# Editing a minibinder against a helical site on a DUF2059 domain

A protein surface that mixes hydrocarbon with positive charge asks two things of a binder: nonpolar groups that fit closely enough to exclude water, and polar groups that suit the charges nearby. The DUF2059 domain-containing protein of Candidatus Tenderia electrophaga posed this problem, with a helical site presenting alanine, leucine and tryptophan alongside lysine and arginine. All structures and changes in binding described here came from computation, and none was measured.

Target sequence: MKTKPLSLAVLLAAALAAQPAAQAADTTLAMEQMARIVLNLEEKPSEDARLTLDDIAEDSASTYNERILASSIKNLDKKIRPDDKATVLKVWTSPAASETEREMAKILLRFNEKPTAEARGALSQWVER

Starting binder sequence: SDVNYSMEELLEMFRNAEDKNDAASDILMYLVEKNIDAKEGAKVFFEILDYLSKQSDKVSKLLYEIIAAVFRQKVKEYIAKNLQ

The binder had 84 residues, so any residue numbered higher belongs to the target. On binder helix 2, Asp22 and Asp26 formed salt bridges with the target's Lys85, which Ser25 also touched. Leu28, Met29 and Val32 covered the patch formed by Leu89, Trp92 and Leu109, while Glu33 lay against Trp92 and paired with Lys106 and Arg110. On binder helix 4, Leu62, Leu63, Ile66 and Val70 followed the target helix from Ala86 to Thr93.

## Step 1: D22Y + M29Y

D22Y + M29Y greatly underperformed the starting design in silico. The binder's Asp22 had paired with Lys85, and Met29 had rested against Trp92, Leu109 and Arg110. No reliable complex emerged with the tyrosines. One removed a complementary charge and the other replaced a flexible chain with a rigid ring, so either could have been responsible.

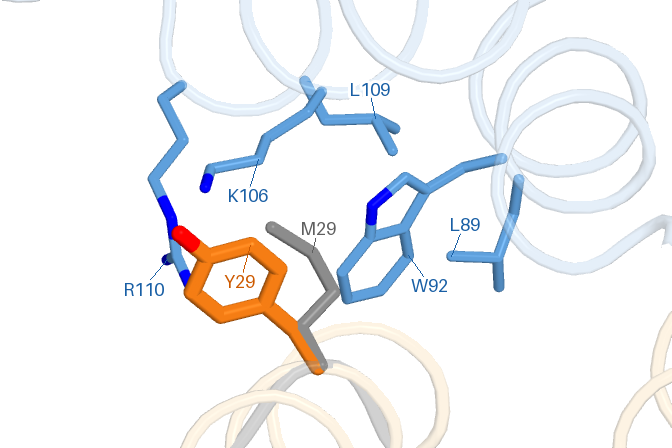
M29Y laid onto the earlier pose near Trp92, Leu109 and Arg110, with the old side chain gray, the new one orange and target residues blue. These views use one predicted model apiece and draw its polar contacts as dashes; the text goes by what most predictions agree on, which may be fewer bonds.

## Step 2: L28F + K39L + V59I + A69S

With L28F + K39L + V59I + A69S, predicted binding was essentially unchanged. Phe28 kept the leucine's contact with Leu89 and also reached Thr93, suggesting room for a ring there. Ile59 only grazed the target's Asp83 and Ala86, and binder positions 39 and 69 stayed off the interface. The edits were not kept.

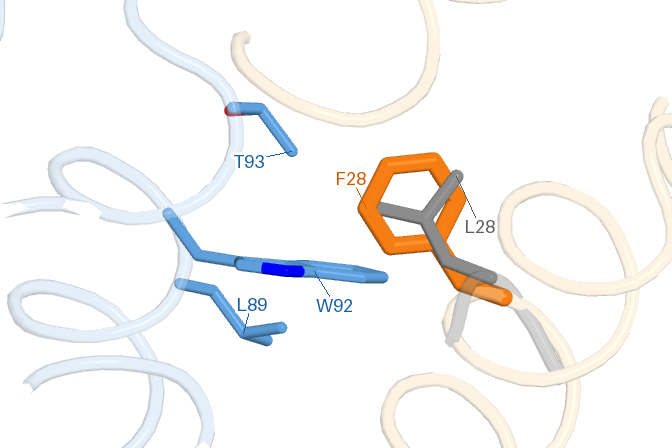
L28F beside the target's Leu89, Trp92 and Thr93.

## Step 3: D22T + M29Y + V59F + V70S

The predicted effect of D22T + M29Y + V59F + V70S was strongly negative, and the binder's placement became uncertain. As in step 1, the charge facing Lys85 was removed and tyrosine replaced the methionine beside Trp92. In addition, serine offered less nonpolar surface than Val70 had presented to Thr93, while phenylalanine added bulk near Ala86.

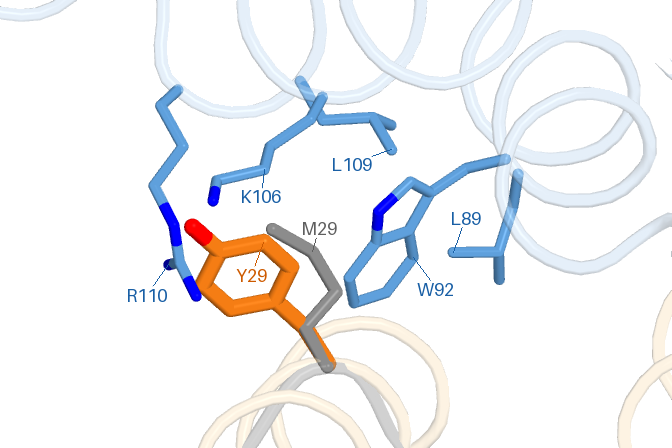
M29Y laid onto the earlier pose among the target's Trp92, Leu109 and Arg110.

## Step 4: D26Q + L28F + E33R + L62F

D26Q + L28F + E33R + L62F was predicted to bind far worse, with no dependable binding geometry. Glutamine neutralized a partner of Lys85, and arginine put positive charge where Glu33 had paired with Lys106 and Arg110, plausibly causing repulsion. Phe62 enlarged the side chain facing Ala86 and Thr87. Phe28, tolerated in step 2, was a less likely cause.

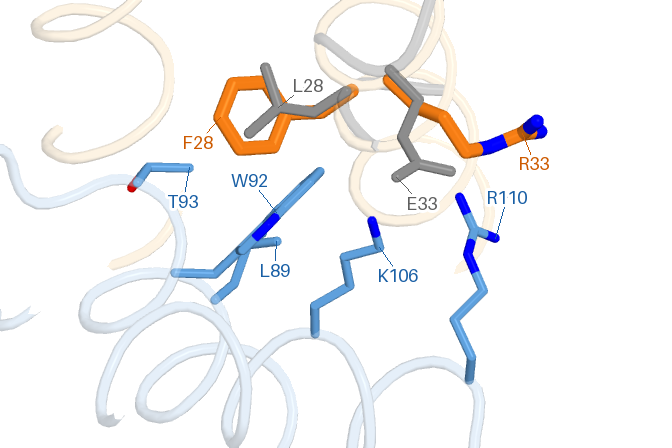
E33R and L28F laid onto the earlier pose near the target's Leu89, Trp92, Lys106 and Arg110.

## Step 5: L28F + M29L + I66A + A80K

Predicted binding fell sharply with L28F + M29L + I66A + A80K, and the complex could not be modelled with confidence. Alanine removed most of the binder side chain that had covered Ala86, Leu89 and Lys90. Leucine kept position 29 nonpolar, but its branched shape may have fitted less well between Trp92 and Leu109. Position 80 had made no lasting target contact.

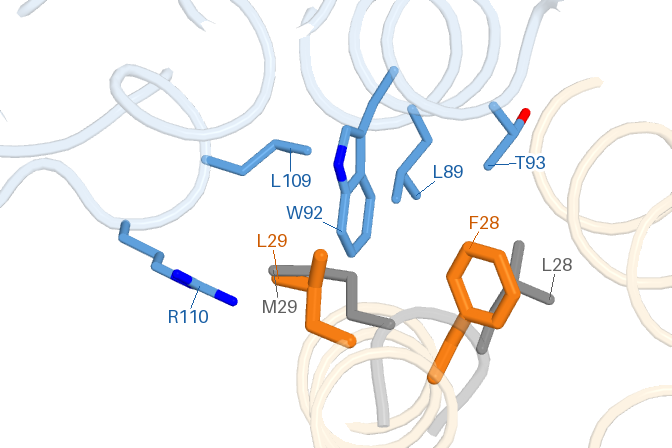
M29L and L28F with the target's Leu89, Trp92, Leu109 and Arg110.

## Step 6: S25V + V75A

S25V + V75A outperformed the starting design in silico and became the best design so far. The binder's Ser25 had lain against Lys85, whereas Val25 packed against Leu89. Replacing a small polar group with branched hydrocarbon probably extended the nonpolar interface. Position 75 touched the target neither before nor after, although an indirect contribution from the alanine could not be excluded.

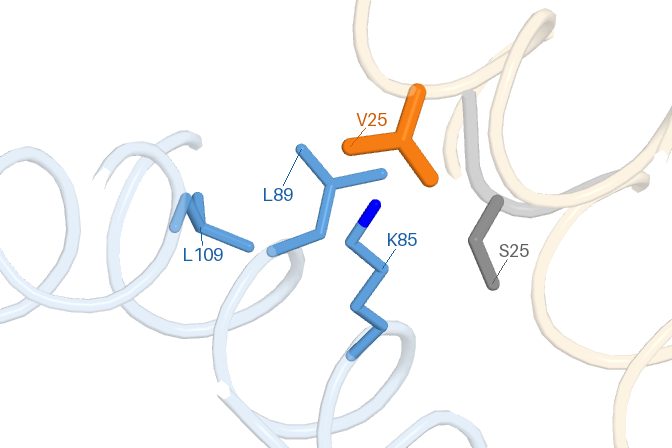
S25V near the target's Lys85, Leu89 and Leu109.

## Step 7: L28Y + E33L + L62F + I66V

Against this new reference, L28Y + E33L + L62F + I66V had a large negative predicted effect. Tyr28 reached Trp92 as well as Leu89, but Leu33 kept only Trp92, giving up the salt bridges to Lys106 and Arg110. Phe62 lost Thr87, and the shorter Val66 left Lys90 and scarcely met Leu89. The binder shifted, and its unedited Val25, Leu63 and Val70 lost their contacts too.

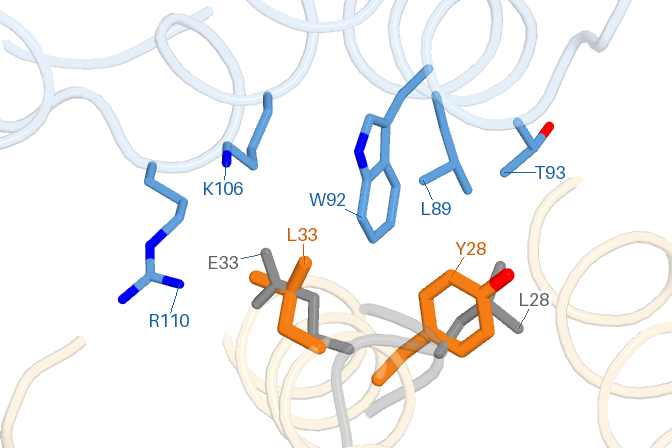
E33L and L28Y facing the target's Leu89, Trp92, Lys106 and Arg110.

## Step 8: V25R + L63F + I66L + Q73N

V25R + L63F + I66L + Q73N left predicted binding greatly reduced and the docking unresolved. Arginine replaced the valine on Leu89, bringing positive charge near Lys85. On binder helix 4, Phe63 added bulk opposite Ala86, and Leu66 moved the branch point of the side chain facing Leu89 and Lys90. Any of these might have spoiled the fit; Gln73 had been outside the interface.

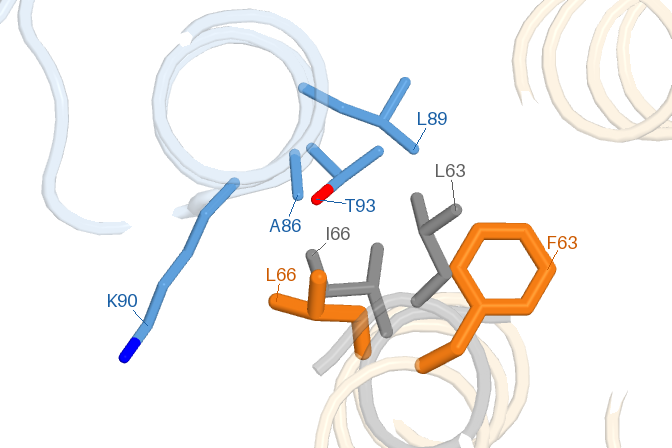
I66L and L63F laid onto the earlier pose along the target's Ala86, Leu89, Lys90 and Thr93.

## Step 9: E33I + Q73G

The pair E33I + Q73G underperformed by a wide margin in silico. Ile33 still lay against Trp92 but could not form glutamate's salt bridges with Lys106 and Arg110, and the binder moved. This suggested that nonpolar contact alone was insufficient there. Position 73 made no target contact, though glycine may have loosened binder helix 4.

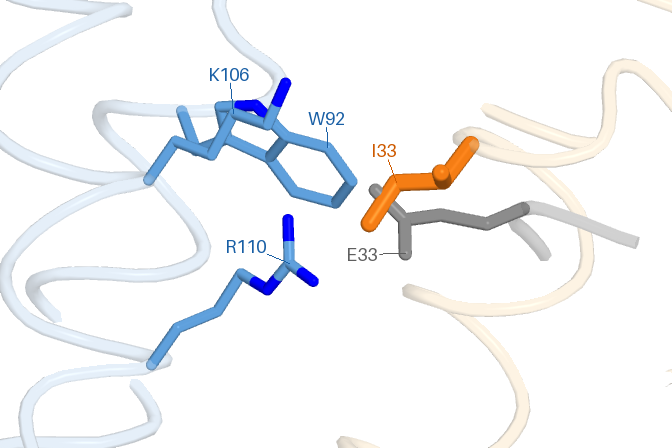
E33I beside the target's Trp92, Lys106 and Arg110.

## Step 10: E33D + L62F

For E33D + L62F, much worse binding was predicted. Asp33 preserved the salt bridges to Lys106 and Arg110 but, being one methylene shorter, no longer lay against Trp92. Phe62 added Lys90 to the leucine's contacts with Ala86 and Thr87, and the binder changed position. Retaining the charge was not enough, perhaps because reach mattered too or because the ring displaced helix 4.

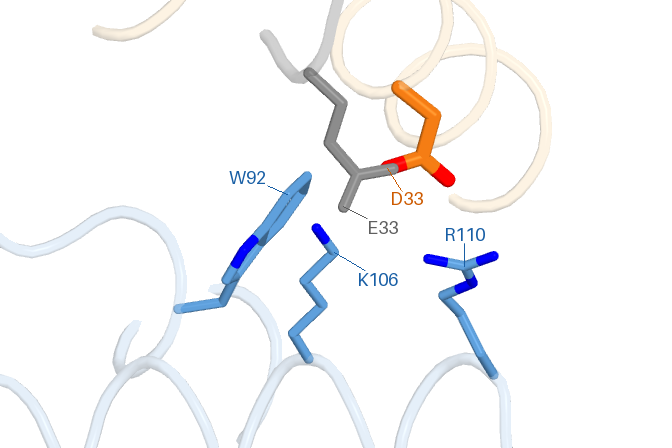
E33D with the target's Trp92, Lys106 and Arg110.

## Step 11: E33I + Q84P

The predicted effect of E33I + Q84P was negative. Again Ile33 retained Trp92, lost the pairing with Lys106 and Arg110, and accompanied a shift of the binder. Pro84, at the binder's terminus, had no stable target contact. The decline was smaller than in step 9, a difference the contacts did not explain.

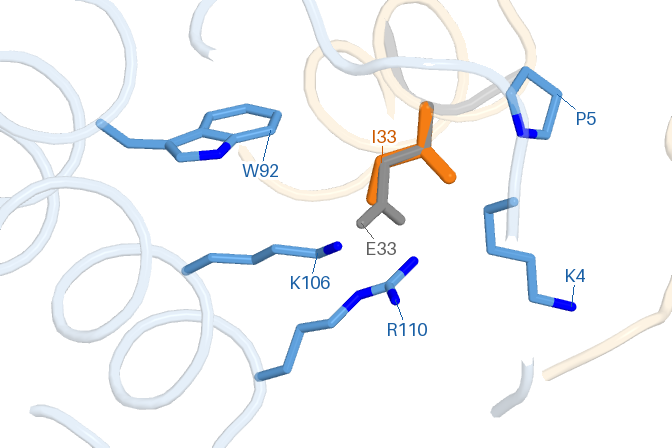
E33I, with the old binder laid onto the new pose, near the target's Lys4, Pro5, Trp92, Lys106 and Arg110.

## Step 12: D22E + L62R

D22E + L62R was predicted to bind substantially worse. The longer Glu22 paired with the target's Lys79 instead of Lys85, while Arg62 kept Ala86 but lost Thr87. New contacts from the binder's Val25 to Lys85 and Ile66 to Ala86 did not compensate. Either the redirected salt bridge or the added charge beside a basic surface could have been costly.

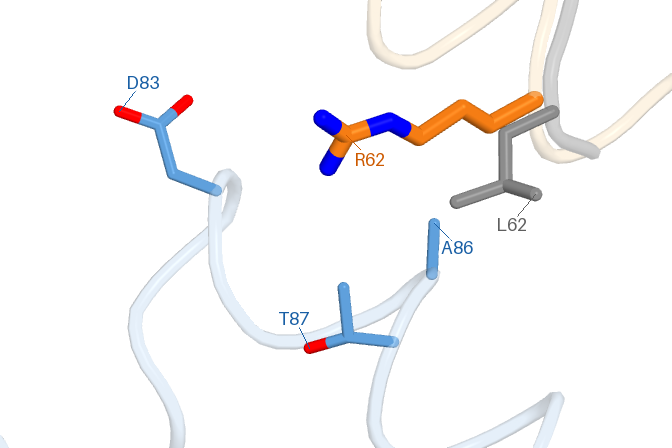
L62R near the target's Asp83, Ala86 and Thr87.

## Step 13: V25I + M29E + E33S + Q73S

V25I + M29E + E33S + Q73S fell far behind the best design so far in silico and yielded no trustworthy pose. Met29 had touched Trp92, Lys106, Leu109 and Arg110. Despite the basic neighbors, a carboxylate there would probably have been poorly solvated against the tryptophan and leucine. Ser33 also abandoned glutamate's salt bridges, obscuring any effect of the slightly larger Ile25 opposite Leu89.

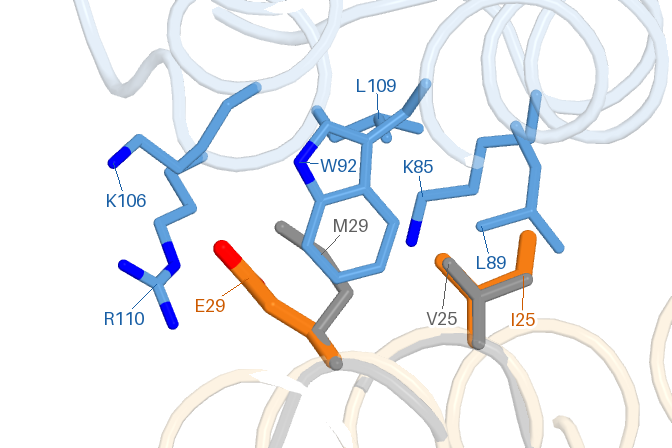
M29E and V25I laid onto the earlier pose by the target's Lys85, Leu89, Trp92 and Leu109.

## Step 14: V25E + L28I + E33A + Q73L

A severe reduction in predicted binding followed V25E + L28I + E33A + Q73L, with no clear placement on the target. Both binder positions 25 and 28 had packed against Leu89; one became charged and the other changed its branching. Alanine at 33 also removed the partner of Lys106 and Arg110, so nonpolar and ionic contacts were probably compromised together.

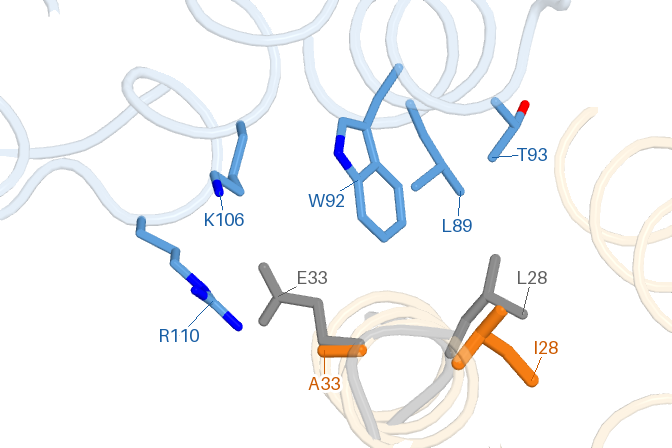
E33A and L28I laid onto the earlier pose near the target's Leu89, Trp92, Lys106 and Arg110.

## Step 15: E33L + L63I + V70I + Q73L

E33L + L63I + V70I + Q73L underperformed in silico. Ile63 and Ile70 maintained their predecessors' contacts with Ala86 and Thr93, Leu73 stayed clear of the target, and the binder's Asp22 and Val25 gained packing against Lys85. Leu33 touched Trp92 and Arg110 but offered no charge. With the nonpolar contacts largely intact, the missing salt bridges were the most plausible explanation.

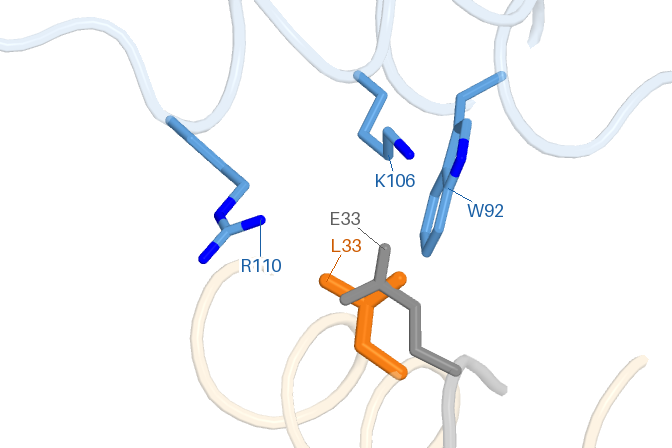
E33L against the target's Trp92, Lys106 and Arg110.

## Step 16: E33D + V59A + Q73D + Q84L

Predicted binding was much reduced by E33D + V59A + Q73D + Q84L. Asp33 paired only with Lys106, losing Arg110 and Trp92, and the binder was displaced. Ala59 gave up a marginal contact with Ala86, while positions 73 and 84 remained uninvolved. Together with step 10, this suggested that aspartate was too short to do glutamate's job.

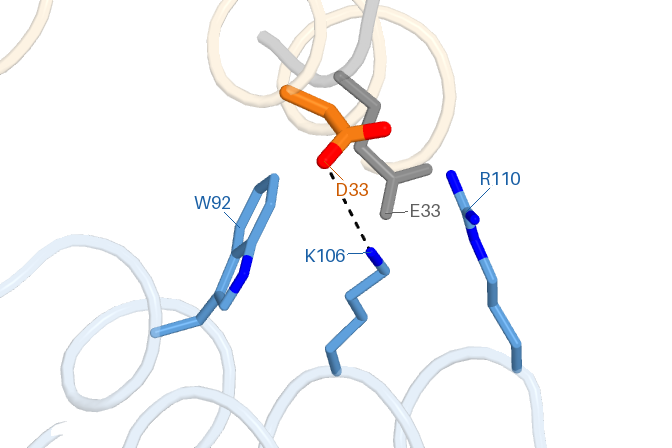
E33D near the target's Trp92, Lys106 and Arg110.

## Step 17: A23I + F45Y + V59T + I67Y

With A23I + F45Y + V59T + I67Y, predicted binding improved, and the variant became the best design so far. Ile23, Tyr45 and Tyr67, on binder helices 2, 3 and 4, made no persistent target contact, and Thr59 merely brushed Ala86, as valine had. The binder's Val25 gained Lys85 alongside Leu89, but that contact had also appeared in steps 12 and 15. The contacts therefore did not explain the gain, which may have reflected altered packing within the binder.

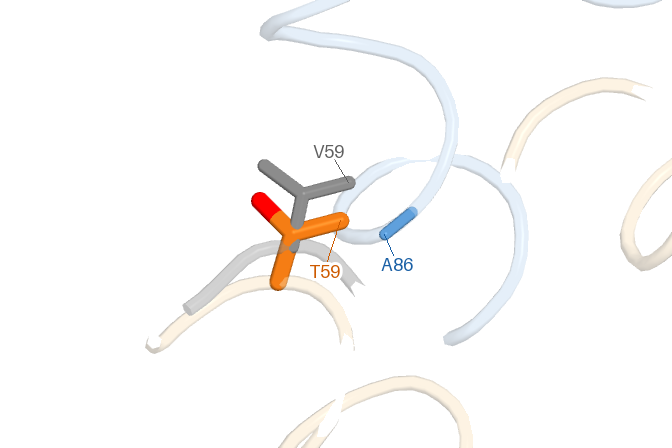
V59T beside the target's Ala86.

## Step 18: L28I + M29D + E65A + V70A

L28I + M29D + E65A + V70A had a strongly negative predicted effect, and no credible complex was obtained. Aspartate put a short, charged group where Met29 had covered Trp92, Leu109 and Arg110. Ile28 reshaped the side chain facing Leu89, and Ala70 shortened the one facing Thr93, so both binder helices probably lost packing. Glu65 had not engaged the target.

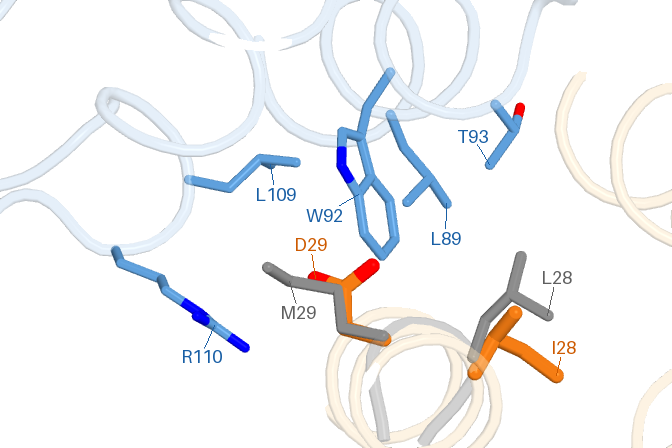
M29D and L28I laid onto the earlier pose among the target's Leu89, Trp92, Leu109 and Arg110.

## The final design and the requirements of the site

The overall best design came from step 17 and carried A23I + S25V + F45Y + V59T + I67Y + V75A. It was predicted to bind far better than the starting design, with a confidently modelled interface.

Final binder sequence: SDVNYSMEELLEMFRNAEDKNDIAVDILMYLVEKNIDAKEGAKVYFEILDYLSKQSDKTSKLLYEIYAAVFRQKAKEYIAKNLQ

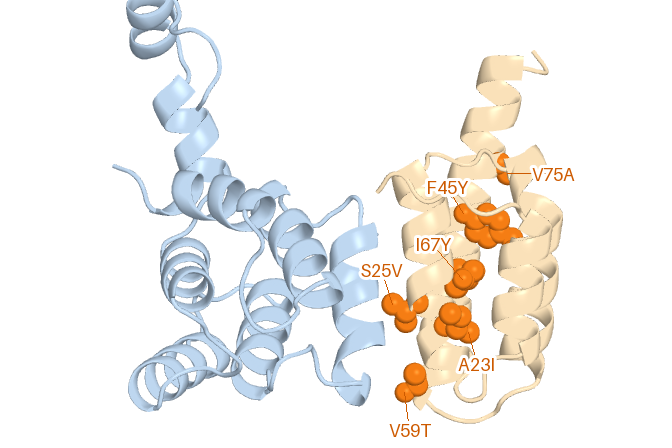
The final complex, with the target pale blue, the binder pale orange and side chains that differ from the start as orange spheres.

Because edits always came in groups, the preferences at individual positions are inferences. On binder helix 2, the predictions favored a nonpolar face: valine at 25 and leucine at 28 against Leu89, flexible methionine at 29 against Trp92, Leu109 and Arg110, and the never-edited Val32 against Trp92. Phenylalanine appeared tolerable at 28, whereas every variant lacking Met29 lost its reliable pose. Acidic residues were favored at either end of this face, with Asp22 pairing with Lys85 and Glu33 long enough to lie against Trp92 while pairing with Lys106 and Arg110.

On binder helix 4, the predictions favored medium-sized aliphatic side chains: Leu62 and Leu63 over Ala86, Ile66 across Leu89, Lys90 and Thr93, and Val70 on Thr93. They argued against aromatic bulk at 62 and 63, smaller side chains at 66 and 70, charge at 25, 29 or 62, and any shortening, neutralization or charge reversal of Glu33.